Shaping an antibody against a Bacillaceae lipocalin-like protein

The target is a lipocalin-like domain-containing protein from Bacillaceae, possibly just one domain of it. The site spans strands and loops, mixing hydrophobic, polar and charged residues.

Target sequence: MKKKLIAISVGYILILSACGNNNESSKNGYRFNGTWELIDKANTKCPPTIVFSGKDKMVWKGLTKEGDKKTAELQYTRIFEDEFQVKLTDLKINGKTTESSEEEKTTVKMIRDNNRLRLVNNGNSCTYSLK

Starting antibody Fv: VH: EVQLVESGGGVVQPGGSLRLSCVASGFTVSSNAINWVRQAPGKGLEWVAFVSLVDGNKYYAESVRGRFTISRDDSKNTVFLQMDSLRPEDTAIYYCAKENYRFSGFFIRLFIRHWGQGTLVTVSS VL: QSALTQPASVSGSPGQSITISCTGTSSDDKDYHDISWYRQHPGEAPKAIIFDDSSRPSGISNRFSGSKFGNTASLTISGLQAEDEADYYCAAHQYGTPSLFGGGTKVTVL

Predicted structure:
């Protein structure tokens, strides 16, 4: 994996250079912007709705196990190819903000193909359609 | 840095009252689940009270219901435990404890992450 | 008020693995409570080592692993070290309900 990633990294860096055409947005996450709805709505391991905005922001919307509305506001930064570090910046439960006192981070693969977006986190795969 | 500092413990006779304070720093008490957990000498941990993050309601262990009251003062960033009608079995170290969150896949879970050093309450005649 | 049963003590030699069980004994003990584990050294406050049955908070060694099957949660400490000698508590934890602690297990490193 690391040897494959190094080789892919060289080729992917060239692709990134070719795609850096207008502003910061084209280098990072603007290609994900929009509202995405989970295709397999029965998959309880996935947020039902994800919203991308700005250059580096996304929101995971869903319910807690108790049925309360939970909204995680996140900032993402590209690590390599389709892998992103995701940092939790705010958590709301039923509209009430839960202050973060510590940085909490995870790694998510995010792969867009036209109107389809696939997110992978720690073995969980979630597929979305653009709303 | 998150810190929790309990105070207000002491020696009191049965039937007496004490008010414990938990001063928070590094976070706001109004936006976080704060628990009181006690530990009698040589015994295990026993949850006592908390304010639910989900609905804002206050919850109490059956052993203290009607005698203890949890409250907070947002301007002082402090949580209180008013303890009335104290009994010898209330003798314990009282901890203030903050829940935190962490990714578990696409879930965000709460658990008790931060504990104060505790304050000792002794109820004896 | 403990509805979670732990062994009173468990011992092991340095380098070995030990497992601490945590079994629900209440009729209201349901599997949708998240299990967490806390370590407490003498004279110190507890410290979280496992949450959500098997997840580790930041800074916790991968020598600590958790699992749950049915009504029994388990904490495994591999590569046992002297600093692992402590009291260990399981807890059932969930939004809007009281945290329920087990009675604790004293771990002795021989």

Every structure and binding outcome here is predicted, not measured. HC and LC mark the antibody's heavy and light chains, each numbered sequentially rather than by an antibody scheme.

1. Q: The starting design has no reliable placement on the target, so its contacts are unknown. What do HC Y101F and F103S, both in CDR-H3, do? A: Removing a hydroxyl at one position and a ring at the other is predicted to impair binding. No dependable pose shows why, and the starting design stays.

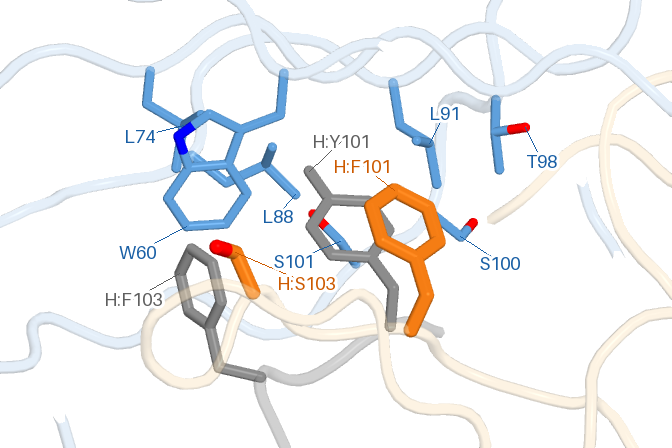
HC Y101F and F103S with target W60, L88 and L91; old side chains are gray, new ones orange and target residues blue. Each close-up shows one of several predicted models, with close polar atoms joined by dashes; a bond that most other predictions lack is treated as absent in the text.

2. Q: What about an aliphatic HC Y101I with a smaller, polar HC I108T? A: This mutant is also predicted to diminish binding. Its placement remains uncertain, and it is dropped.

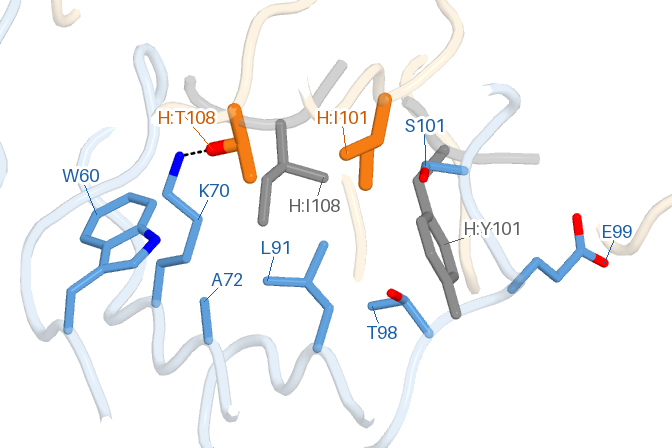
HC Y101I and I108T with target K70, A72 and L91.

3. Q: Suppose CDR-H3 takes polar rings through HC R102Y, F103H and F106Y? A: The trio is predicted to be damaging, again without trustworthy contacts to explain it.

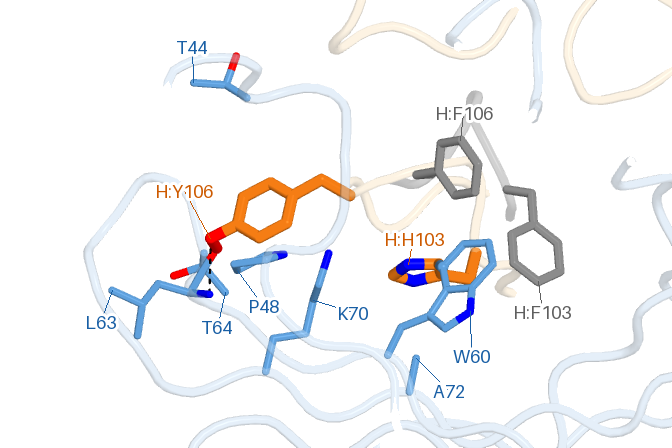
HC F106Y and F103H with target T44, W60 and K70.

4. Q: How does HC F106Y fare alongside LC Y95S, which removes a ring from CDR-L3? A: Impaired binding is predicted. The pose is unresolved, and neither replacement can be blamed alone.

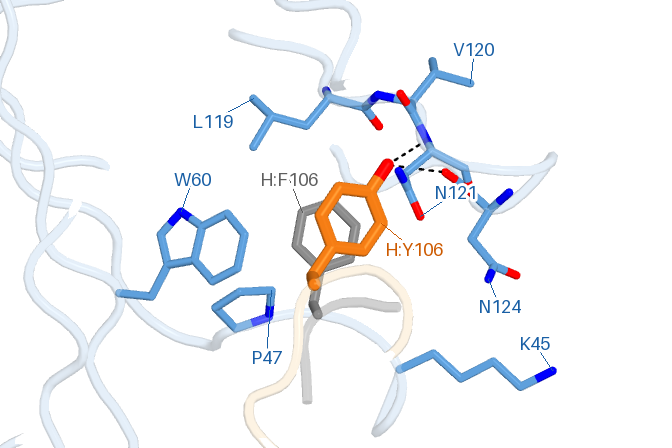
HC F106Y with target P47, W60 and L119.

5. Q: What if HC Y101R adds a positive charge while HC F106H supplies a smaller ring? A: That is predicted to diminish binding too, with no settled pose to interpret. The starting design remains the best design so far.

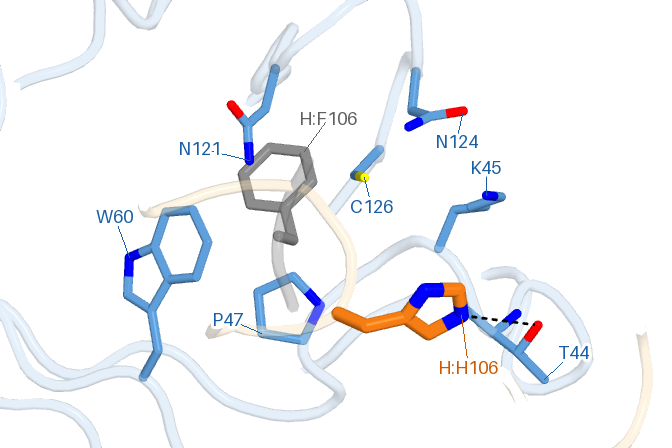
HC F106H with target P47, W60 and N121.

6. Q: And a branched HC F103I with an acidic LC Y32D in CDR-L1? A: The pair is predicted to improve binding and is carried forward. A credible pose appears, with HC I103 against target W60, L88, E104, K105 and T106, while LC D32 only grazes target K65. Isoleucine may fit this partly hydrophobic surface better than a ring, though its effect is not isolated.

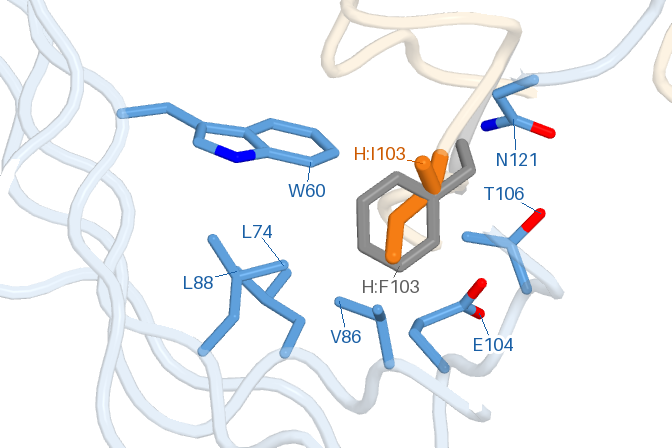
HC F103I with target W60, L88, E104 and T106.

7. Q: HC F106 now lies against target P47, W60, V108, L119, V120, N121, N124 and C126. HC F107 touches target K45, and HC I108 meets target A72, L88 and L91. What follows from HC F106L, F107N and I108T? A: Together they are predicted to boost binding greatly, giving a new best design so far. In a shifted pose, HC L106 leaves target P47 and W60, keeps the other neighbors and adds S125. HC N107 hydrogen-bonds to the target T44 backbone and rests against K45 and P47. HC T108 bonds to target K70 through both backbone and side chain, still touching L91. Elsewhere, HC T28 and S31 release target E99, which pairs with HC K98, and HC N32 engages target T98. Trading hydrophobic bulk for well-placed hydrogen bonds plausibly helps, but the credit belongs to the set.

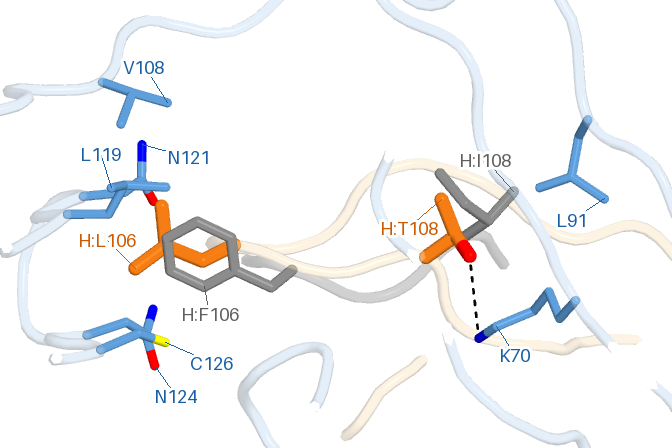
HC F106L and I108T with target K70, L91, V108 and L119.

8. Q: HC N32, in CDR-H1, bonds to the target T98 backbone, and HC N100 to target E99. What do HC N32F and N100Q change? A: They are predicted to be tolerated, leaving binding about the same, and are not kept. HC Q100 preserves the bond, while HC F32 leans on target T98 and E99. New polar links to target K65 may offset lost salt bridges to target E99.

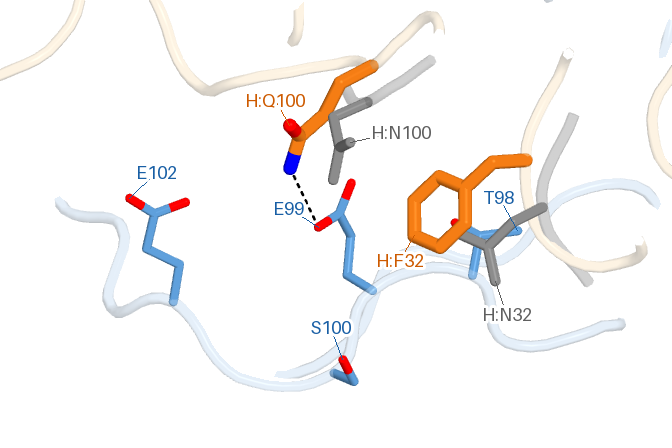
HC N32F and N100Q with target T98 and E99.

9. Q: HC Y101 touches target K70 and L91, HC N107 bonds to target T44, and LC H33 has no consistent partner. How do HC Y101T, HC N107W and LC H33Y fare? A: This mutant is predicted to be severely damaging. HC W107 spreads over target K45 to P47, W60 to G62 and K70, but lacks the T44 bond. HC T101 retains only target L91, and LC Y33 stays unengaged. Broader contact apparently cannot repay the lost interactions, which include links to target T98 and E99.

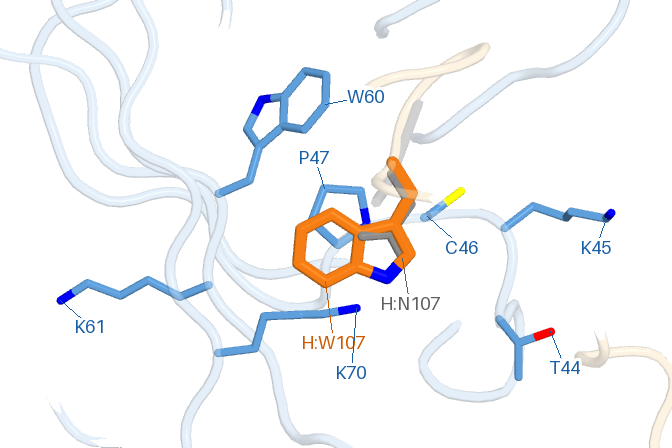
HC N107W with target T44, P47, W60 and K70.

10. Q: HC R102 forms salt bridges with target E99, E102 and E104. What if HC R102Y accompanies HC N32F, beside target T98? A: Binding is predicted to diminish sharply. HC Y102 merely touches target E104, and HC F32 touches target E99. Since HC N32F is tolerated in mutant 8, losing the positive charge at this acidic patch is the likelier cause.

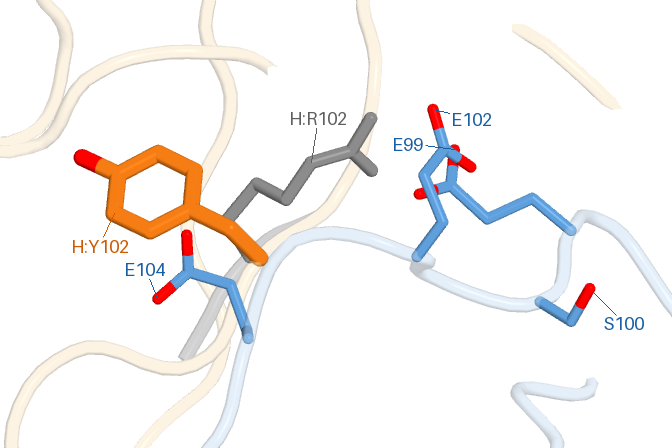
HC R102Y with target E99, E102 and E104.

11. Q: HC Y101 and T108 both meet target K70 and L91, while HC R102 faces the glutamates. What comes of HC Y101I, R102I and T108S? A: They are predicted to impair binding heavily, and no reliable pose survives. Losing arginine may again matter, though the other replacements could contribute.

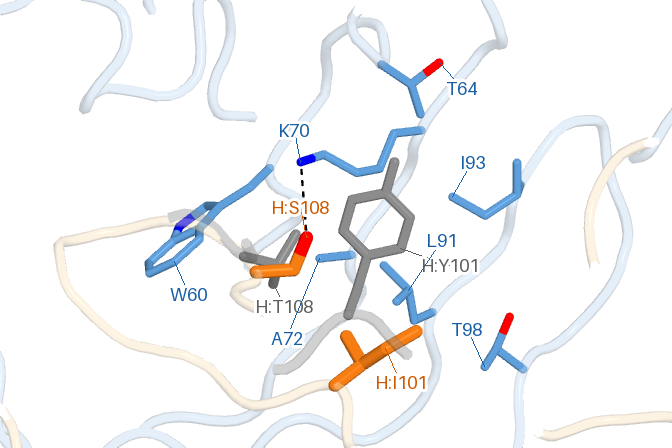
HC Y101I and T108S with target T64, K70 and L91.

12. Q: HC V54, in CDR-H2, touches target N94, and HC L106 sits by target V108 and L119. What happens with the charged replacements HC V54E and L106K? A: The prediction is greatly diminished binding, with no clear placement. Burying lysine among hydrophobic residues is probably costly, but the glutamate's share is unknown.

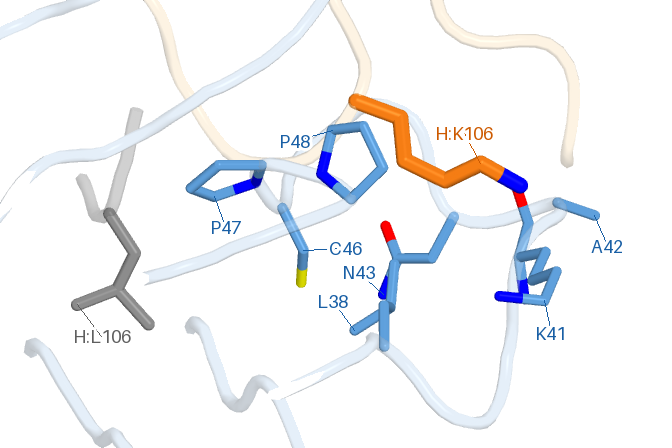
HC L106K, laid onto the earlier design's pose, with target L38, C46 and P47.

13. Q: HC L53 contacts target I93, and HC T108 bonds to target K70. What about HC L53I with T108K? A: These are predicted to be very damaging. The antibody sits differently, with HC I53 on target E99 and HC K108 bonding to target T98 and the E99 backbone. The bonds to target K70 vanish, perhaps because a long, positive side chain makes a poor partner for lysine.

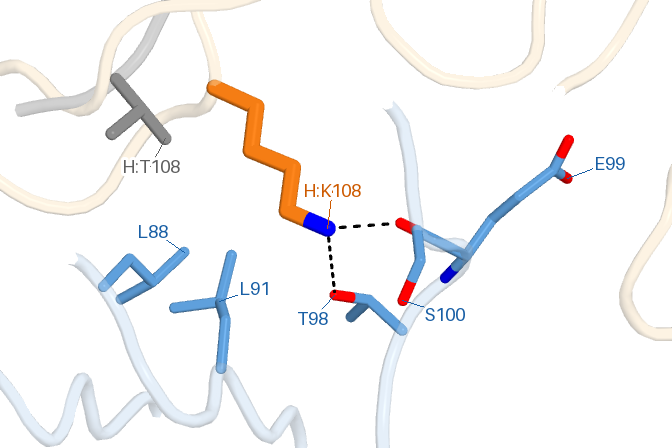
HC T108K with target L91, T98 and E99, the old binder laid onto the new pose.

14. Q: HC R109 bonds to the target T44 backbone near the similarly charged K45, and LC Y95 brushes target K65. What do HC R109P and LC Y95W bring? A: They are predicted to impair binding substantially. The pose moves, and LC W95 reaches target T64, K70, L91 and I93, but HC P109 has no lasting contact, and links to target T98 and E99 are lost. Proline cannot donate arginine's hydrogen bond and may distort the loop, though tryptophan could also drive the shift.

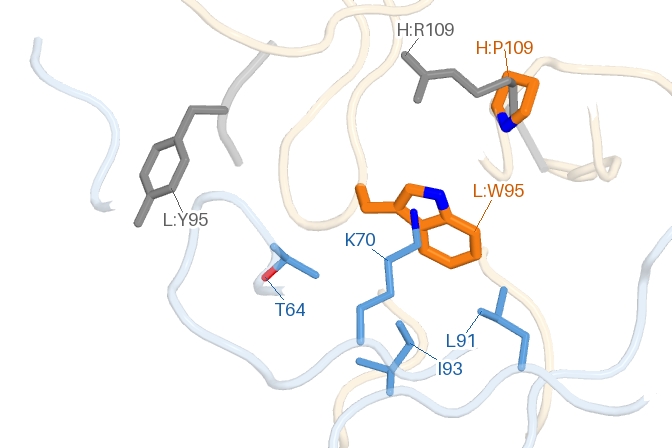
LC Y95W and HC R109P with target T64, K70 and I93, the old binder laid onto the new pose.

15. Q: Mutant 7 is still the best design so far, with HC V29 making no regular target contact and HC L53 touching target I93. How do HC V29I and L53Y fare? A: The pair is predicted to be advantageous and is kept. Neither new residue steadily touches the target, so direct contacts do not explain the gain. HC Y101 gains a bond to the target K65 backbone and, like HC T108, leaves target L91, suggesting an indirect loop adjustment.

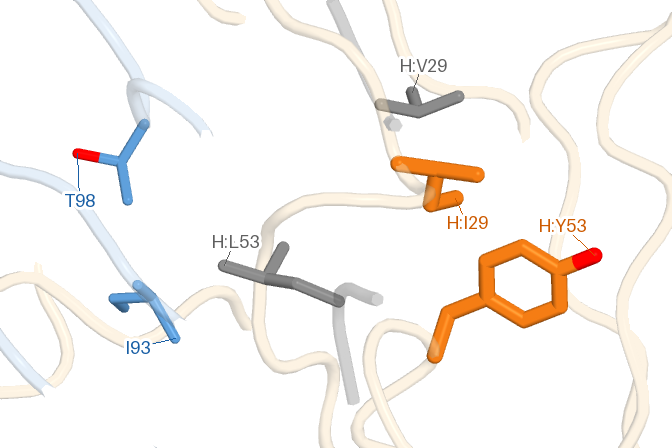
HC L53Y and V29I with target I93 and T98.

Mutant 15 is the best overall, with a confidently modelled interface and far better predicted binding than the start. It carries HC V29I, L53Y, F103I, F106L, F107N and I108T, plus LC Y32D.

Final sequence: VH: EVQLVESGGGVVQPGGSLRLSCVASGFTISSNAINWVRQAPGKGLEWVAFVSYVDGNKYYAESVRGRFTISRDDSKNTVFLQMDSLRPEDTAIYYCAKENYRISGLNTRLFIRHWGQGTLVTVSS VL: QSALTQPASVSGSPGQSITISCTGTSSDDKDDHDISWYRQHPGEAPKAIIFDDSSRPSGISNRFSGSKFGNTASLTISGLQAEDEADYYCAAHQYGTPSLFGGGTKVTVL

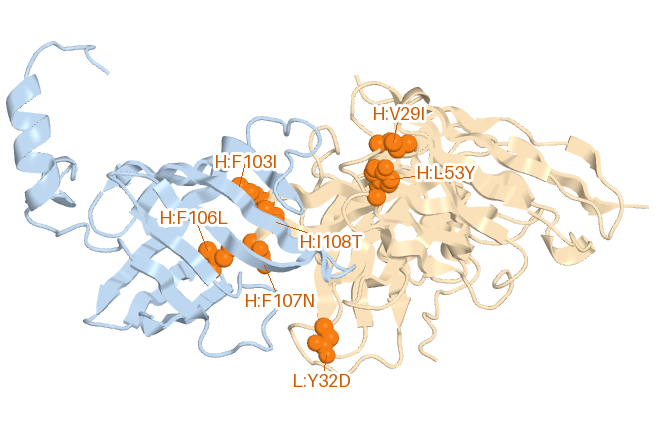
The whole final complex, with the target pale blue, the binder pale orange and side chains that differ from the start as orange spheres.

What does this target want? The predictions favor an interface carried by CDR-H3, with moderately sized aliphatic side chains on the strands: HC I103 by target L88 and T106, and HC L106 by target V108 and L119. Beside them they favor compact hydrogen-bonding residues, HC N107 for the target T44 backbone and HC T108 for target K70, supported by HC Y101 and R109.

Complementary charges complete the modelled site. HC K98, R102 and R113 meet the target's acidic patch of E99, E102 and E104. HC E99 pairs with target K65, and LC D52 and D53 with target K45.

Because replacements come in groups, the cautions are inferences. The predictions disfavor removing the charge at HC 102, lysine at HC 106 or 108, tryptophan at HC 107 and proline at HC 109. Here they favor preserving specific polar bonds over covering more surface with large rings.